Side-chain substitutions in a minibinder against FliT

The target is the flagellar protein FliT from Thioalkalivibrio sp. Its largely helical site combines nonpolar side chains with several arginines.

Target sequence: MSTEAARGHLEEALVLVDEALAAAECGEWEQVSELDARCRDASRAVADALQGYDPRPLVNGFVRLRERHRRLLELAEEHRDELARASRESRRGRQGARAYEDNT

Starting binder, 75 residues: DDDEGDRFFDFYDALDKVFEVVKKLAGNKDLSAEEAAEKVVDEVDKENDFDDSTRDVLEQLAIVLLKRLRKKAAQ

This is the structural model for those sequences.
Amino acid sequence: MSTEAARGHLEEALVLVDEALAAAECGEWEQVSELDARCRDASRAVADALQGYDPRPLVNGFVRLRERHRRLLELAEEHRDELARASRESRRGRQGARAYEDNT
Amino acid sequence: DDDEGDRFFDFYDALDKVFEVVKKLAGNKDLSAEEAAEKVVDEVDKENDFDDSTRDVLEQLAIVLLKRLRKKAAQ
Repeated sequence: MSTEAARGHLEEALVLVDEALAAAECGEWEQVSELDARCRDASRAVADALQGYDPRPLVNGFVRLRERHRRLLELAEEHRDELARASRESRRGRQGARAYEDNT
Repeated sequence: DDDEGDRFFDFYDALDKVFEVVKKLAGNKDLSAEEAAEKVVDEVDKENDFDDSTRDVLEQLAIVLLKRLRKKAAQ
């Protein structure tokens, strides 16, 4: 049943994001990137499995996943911003740069 | 092709945007949850090319979230 499959994918995504957060605490940013990619894949699989079905049983899981992933992204962005700012600010004054963190 | 701008094509980023736009529209009592959800998905999909099935999932999720936020605010 697609809702049950979607729940399985959502639980996998939640496990992956928690593992990514733990890796971030250990400074394992390459592993964070791999776990985040797997988390995004699992999240896409949730959407695929839900097509035509009611998402209501999974809303709390989506809320939790979003909150956990936002925390992960904040940590990763903070780390990358520090590194990128140190190396990229010696550049040509942001000419042609995309919107900063734009429409977060 | 696009660089970091592809974040709006990613379903996961679209999901995050749904939450943000839902919070903005939940206070607009002139719109039913269904009407507001339609606007949510339109905003999220403005520069994306999601198929109808993906839009339907996002819309149904938005409806559920809007109703929950409005119920919580009424308490």

All structures and outcomes here are computed predictions, not measurements. Each design alters the binder and is compared with the best design so far, on which it is built. Substitutions carry forward only where stated.

1. The first design puts leucine in place of Val64, a helix 3 residue resting on target Val59. The model reports impaired binding and cannot place the binder reliably. The larger side chain may fit poorly in this setting.

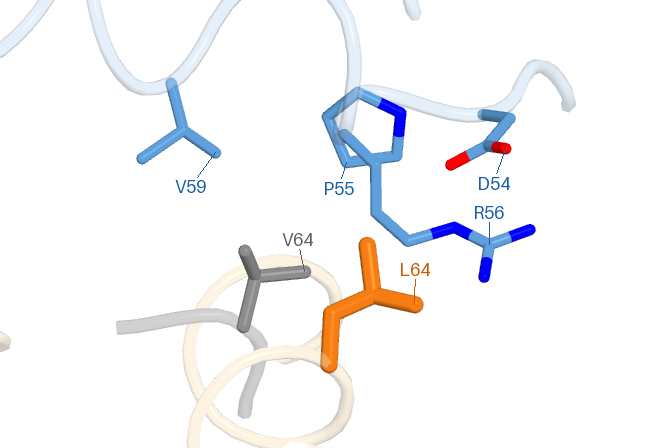
Leucine in place of Val64 near target Pro55, Arg56 and Val59, with the old side chain gray, the new one orange and target residues blue. Dashes in these pictures mark polar contacts in a single prediction; the text follows the consensus of the predictions, so the two can differ.

2. Phenylalanine goes in place of Tyr12 on helix 1, which touches target Arg40, Ser43, Leu65 and His69 and hydrogen-bonds to His69 and the Leu65 backbone. No effect on affinity is expected. The new ring meets target Cys39, Ser43, Leu65 and His69 without those hydrogen bonds, suggesting they are dispensable. Binder Asp13 and Glu20 also lose their salt bridges to target Arg40 and Arg66, respectively.

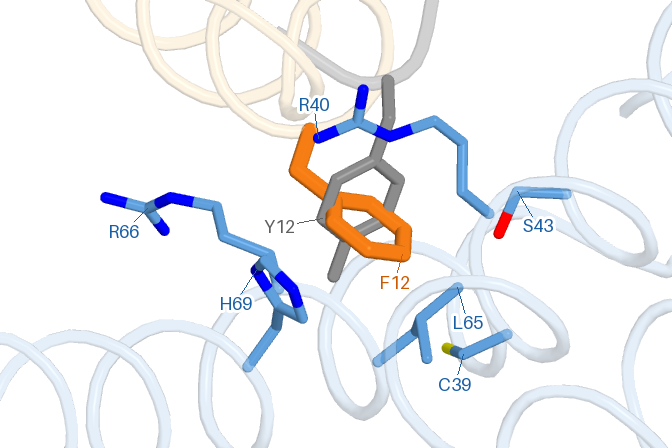
Phenylalanine in place of Tyr12, with target Cys39, Ser43, Leu65 and His69.

3. Isoleucine goes in place of Leu61, which packs from helix 3 against target Phe62. The target is predicted to find this binder a tighter partner, and Ile61 is kept. It touches the same residue, so the gain may reflect a better fit of its branched shape.

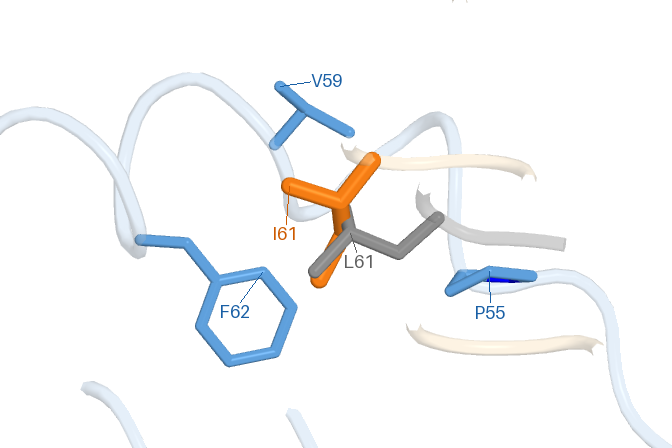
Isoleucine in place of Leu61, with target Pro55, Val59 and Phe62.

4. This design has glutamate in place of both Asp10 and Asp13, and asparagine in place of Leu15. Loop residue Asp10 forms salt bridges with target Arg40 and Arg44. On helix 1, Asp13 pairs with target Arg40 and Leu15 touches target Phe62. The modelled interaction is severely undermined, with no dependable pose. Polar asparagine probably suits the aromatic surface badly, but the three effects cannot be separated.

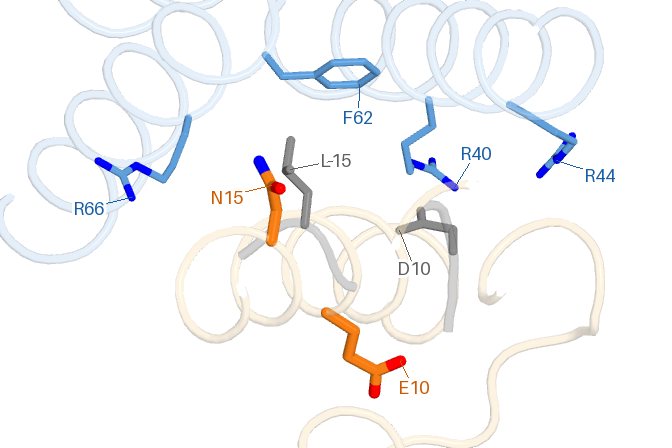
Asparagine in place of Leu15 and glutamate in place of Asp10, with target Arg40, Arg44 and Phe62.

5. Leucine goes in place of Arg68, a helix 3 residue hydrogen-bonded to target Asn60. In the prediction this appears to compromise binding, and the pose becomes uncertain. Leucine's side chain cannot form that bond, a plausible cause.

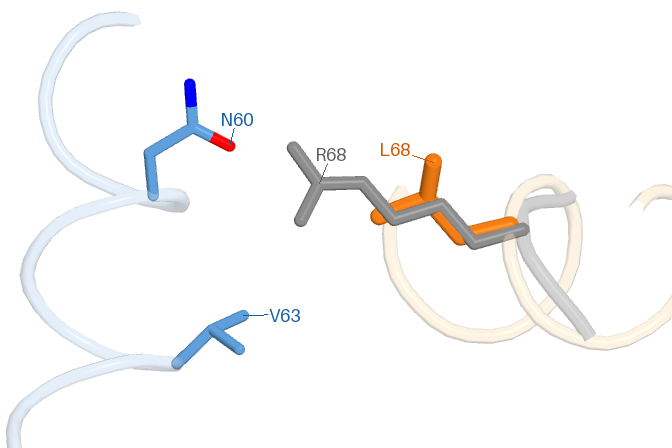
Leucine in place of Arg68, laid onto the earlier pose, with target Asn60 and Val63.

6. Leucine goes in place of Tyr12, which now touches target Leu65 and His69, and threonine in place of Leu66, a helix 3 residue with no stable target contact. The predicted effect on affinity is beneficial, and both are kept. Leu12 reaches target Arg40 as well as Leu65 and His69, while Thr66 makes no lasting contact. Better packing at position 12 is plausible, though neither substitution is tested alone.

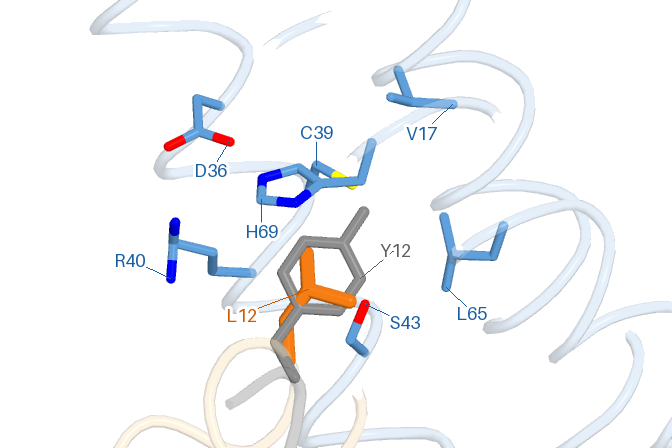
Leucine in place of Tyr12, with target Arg40, Leu65 and His69.

7. Leucine again goes in place of Val64, which now lies against target Arg56 and Val59. The model reports greatly impaired binding and gives no trustworthy pose. As in design 1, the extra bulk may be hard to accommodate.

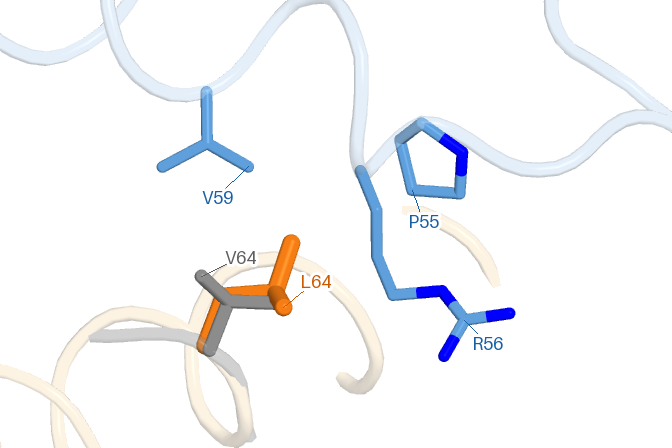
Leucine in place of Val64, laid onto the earlier pose, with target Pro55, Arg56 and Val59.

8. Glutamate goes in place of Lys23, whose positive charge on helix 1 sits near that of target Arg66. No effect on affinity is expected. Glu23 only grazes the arginine, so this position is probably too peripheral for charge reversal to matter.

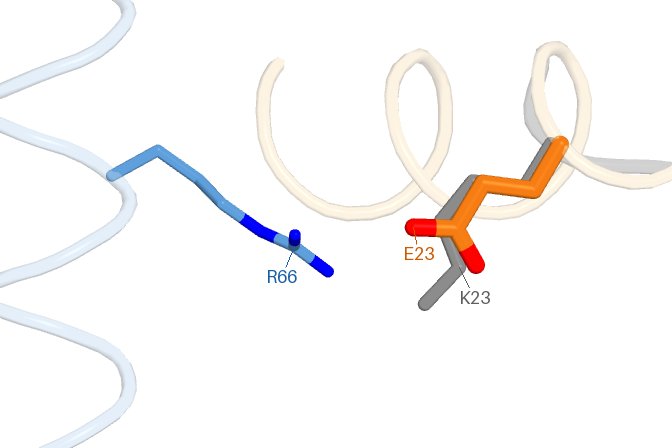
Glutamate in place of Lys23, with target Arg66.

9. This design has isoleucine in place of Phe50, lysine in place of Ser53 and leucine in place of Val64. Loop residue Phe50 has no stable target contact. On helix 3, Ser53 touches target Gln51, and Val64 touches target Arg56 and Val59. A tighter partner is predicted, and all three are kept. Ile50 still makes no steady contact, Lys53 retains target Gln51, Leu64 adds target Pro55, and binder Phe19 gains target Phe62. Since Leu64 alone was unfavorable, its companions may change how it fits or outweigh its cost.

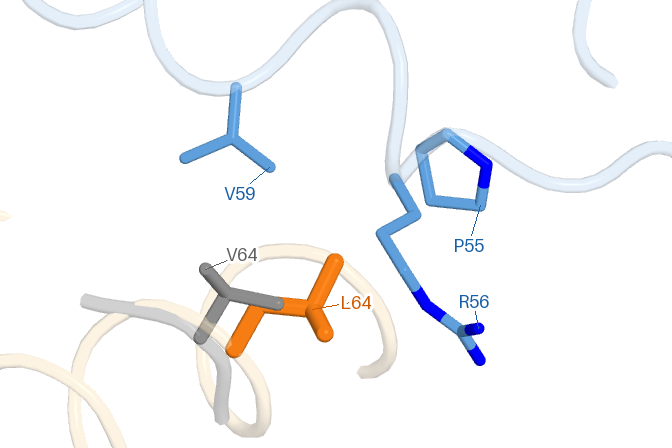
Leucine in place of Val64, with target Pro55, Arg56 and Val59.

10. Glutamine goes in place of Asp13, which pairs with target Arg40, and methionine in place of Leu65, which brushes target Val59 and Val63 from helix 3. The computed interaction is badly undermined, and no reliable pose emerges. Losing the negative charge is a likely cause, although methionine may contribute.

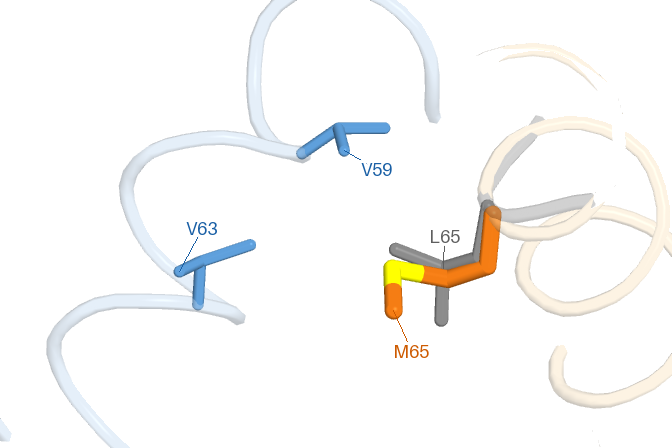
Methionine in place of binder Leu65, laid onto the earlier pose, with target Val59 and Val63.

11. On helix 1, asparagine goes in place of Asp16, which forms salt bridges with target Arg66 and Arg70, and tyrosine in place of Phe19, which touches target Phe62, Val63 and Arg66. This appears to compromise predicted binding severely. Asn16 only hydrogen-bonds to target Arg66, Tyr19 packs against that arginine alone, and binder Val57 loses target Gln51. Lost charge pairing and reduced packing may both matter.

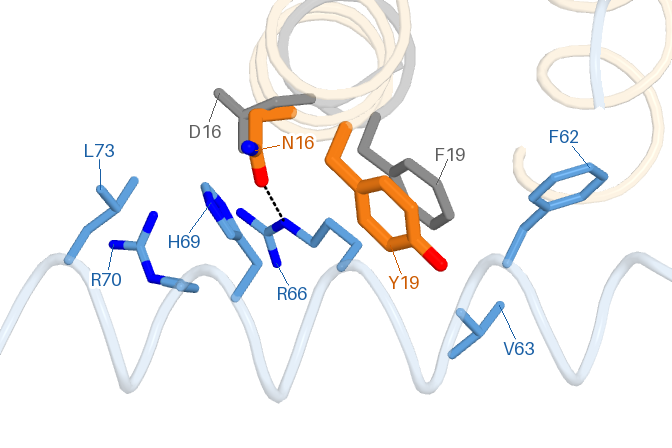
Tyrosine in place of Phe19 and asparagine in place of Asp16, with target Phe62, Val63, Arg66 and Arg70.

12. Alanine goes in place of Asp10, which packs and pairs with target Arg40, and aspartate in place of Phe11, a helix 1 residue covering target Ser43, Ala47 and Phe62. The model reports greatly impaired binding, without a credible pose. Either removing the salt bridge or putting a charge on a mostly nonpolar patch could be responsible.

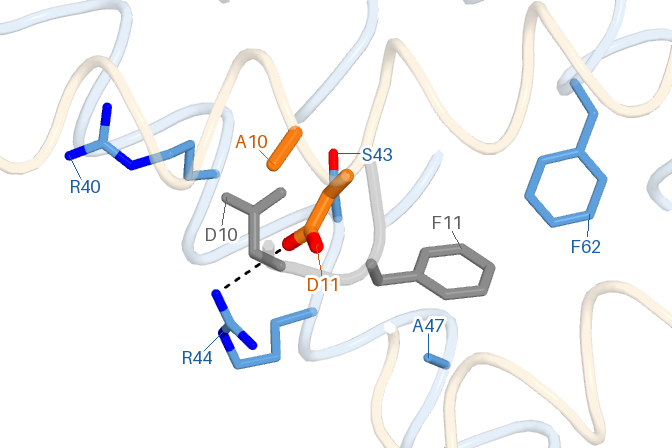
Aspartate in place of Phe11 and alanine in place of Asp10, with target Arg40, Ser43, Ala47 and Phe62.

13. The sole substitution is glutamate in place of Asp13, a salt-bridge partner of target Arg40. The expected effect on affinity is strongly detrimental. The bridge survives, while binder Phe19 loses target Phe62. These contacts do not explain so large an effect, though the longer side chain might shift helix 1.

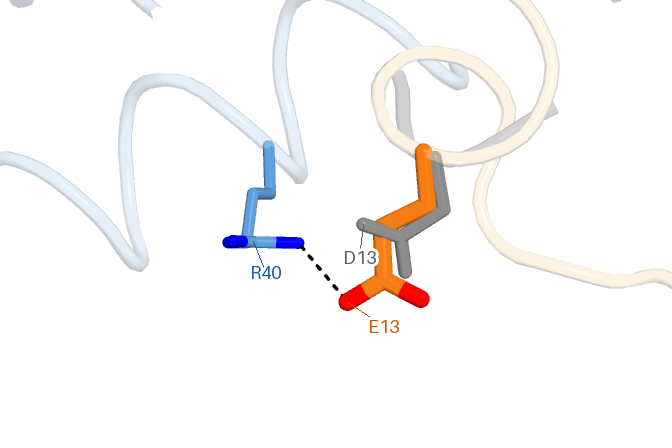
Glutamate in place of Asp13, with target Arg40.

14. Lysine goes in place of Gln60, which leans from helix 3 on target Pro55. The target is predicted to find this a tighter partner, and Lys60 is kept. It still touches the proline, and binder Phe19 loses target Phe62 here too, so the contacts leave the gain unexplained.

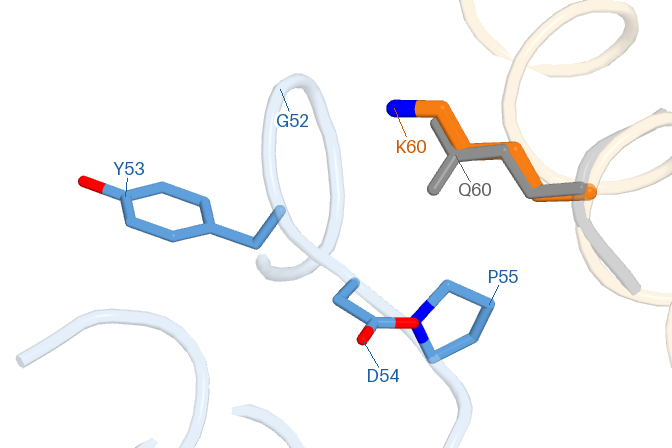
Lysine in place of Gln60, with target Tyr53, Asp54 and Pro55.

15. Tyrosine goes in place of Asp10, which lies against target Arg40 in a salt bridge. The modelled interaction is sharply undermined, and the binder's placement is uncertain. A bulky neutral ring probably cannot stand in for a small acid beside arginine.

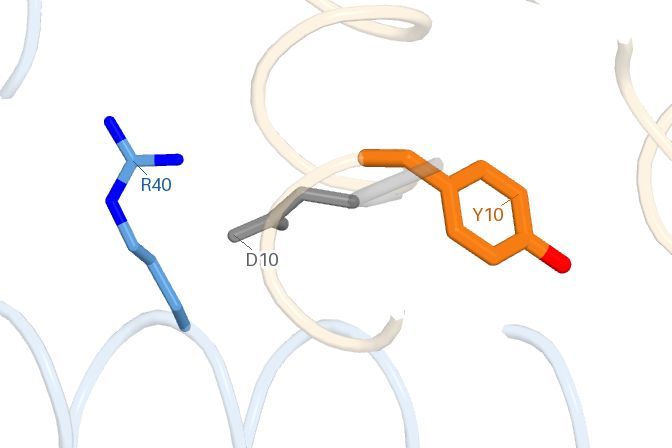
Tyrosine in place of Asp10, laid onto the earlier pose, with target Arg40.

16. This design has proline in place of Glu20, leucine in place of Lys53 and glutamate in place of Ile61. Glu20 pairs with target Arg66, Lys53 touches target Gln51, and Ile61 touches target Pro55 and Phe62. Predicted binding appears severely compromised, with no dependable pose. Proline may distort helix 1, and glutamate would face nonpolar residues, but no single cause is isolated.

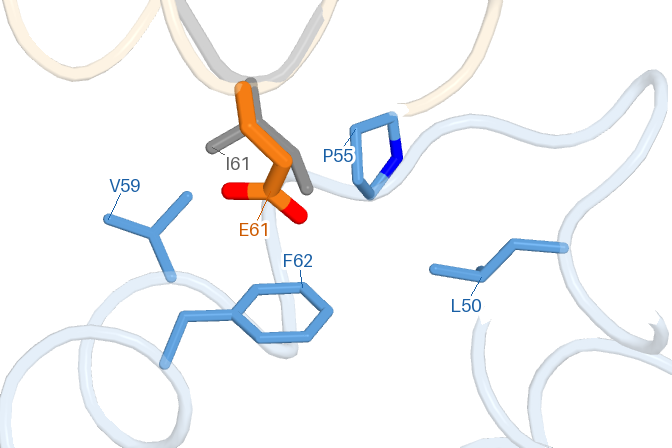
Glutamate in place of Ile61, laid onto the earlier pose, with target Leu50, Pro55, Val59 and Phe62.

17. Glutamine goes in place of Asp16, the partner of target Arg66 and Arg70. The model reports impaired binding. Gln16 packs against both arginines and hydrogen-bonds to the side chain and backbone of target Arg66, but these neutral contacts apparently cannot replace salt bridges.

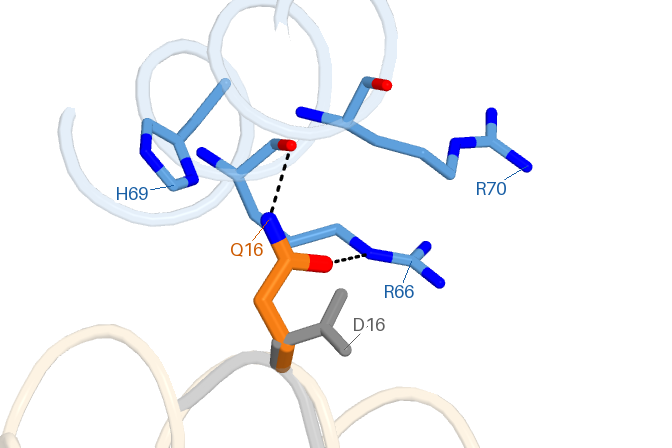
Glutamine in place of Asp16, with target Arg66, His69 and Arg70.

18. This design has glutamate in place of Asp3, methionine in place of Phe8 and histidine in place of Leu12. The first two are loop residues without stable target contacts, whereas Leu12 touches target Arg40, Leu65 and His69. The predicted effect on affinity is strongly detrimental. His12 keeps those neighbors and hydrogen-bonds to target Ser43 and His69, while binder Asp10 stops packing against target Arg40. Burying a polar ring may cost more than its bonds repay, though Glu3 and Met8, still without steady contacts, could act indirectly.

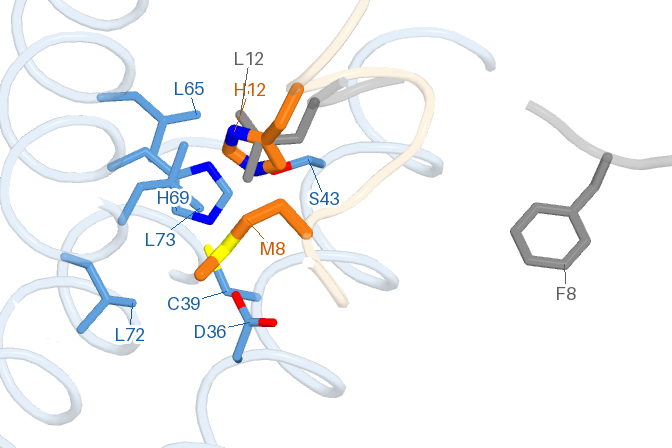
Histidine in place of Leu12 and methionine in place of Phe8, with target Ser43, Leu65 and His69.

The best overall is design 14, which carries Leu12, Ile50, Lys53, Lys60, Ile61, Leu64 and Thr66. Its interface is modelled with confidence, and its predicted binding is far better than that of the starting binder.

Final sequence: DDDEGDRFFDFLDALDKVFEVVKKLAGNKDLSAEEAAEKVVDEVDKENDIDDKTRDVLEKIAILLTKRLRKKAAQ

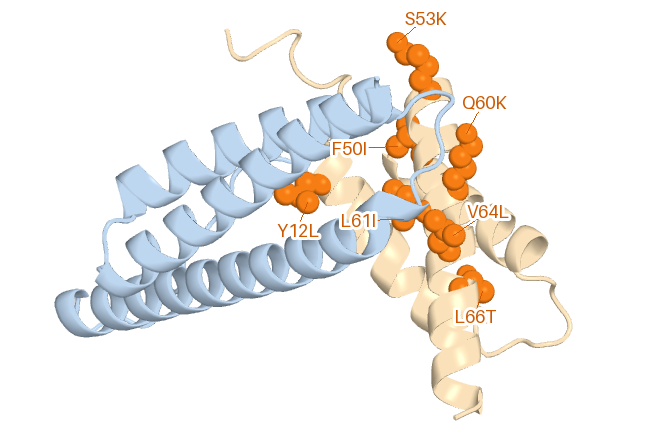
The final complex, with the target pale blue, the binder pale orange and side chains that differ from the start as orange spheres.

Against FliT, the predictions favor acids facing the target's arginines: aspartates at binder positions 10 and 13 for Arg40, and at 16 for Arg66 and Arg70, with binder Glu20 also reaching Arg66. Beside them, nonpolar binder residues Phe11, Leu15, Phe19 and Ile61 cover the patch around target Phe62 and Val63. Position 12, facing target Leu65 and His69, accepts tyrosine or phenylalanine and holds leucine in the best design.

Along helix 3, the favored binder sets Lys53 and Val57 against target Gln51, Lys60 against target Pro55, and Arg68 within hydrogen-bonding reach of target Asn60. Leucine at 64 is favored only in combination with Ile50 and Lys53. The predictions argue against neutralizing the interface aspartates, lengthening Asp13 or making position 68 nonpolar. Less directly, the combined substitutions warn against proline within helix 1 and against adding polarity or charge at positions 11, 15, 19 and 61.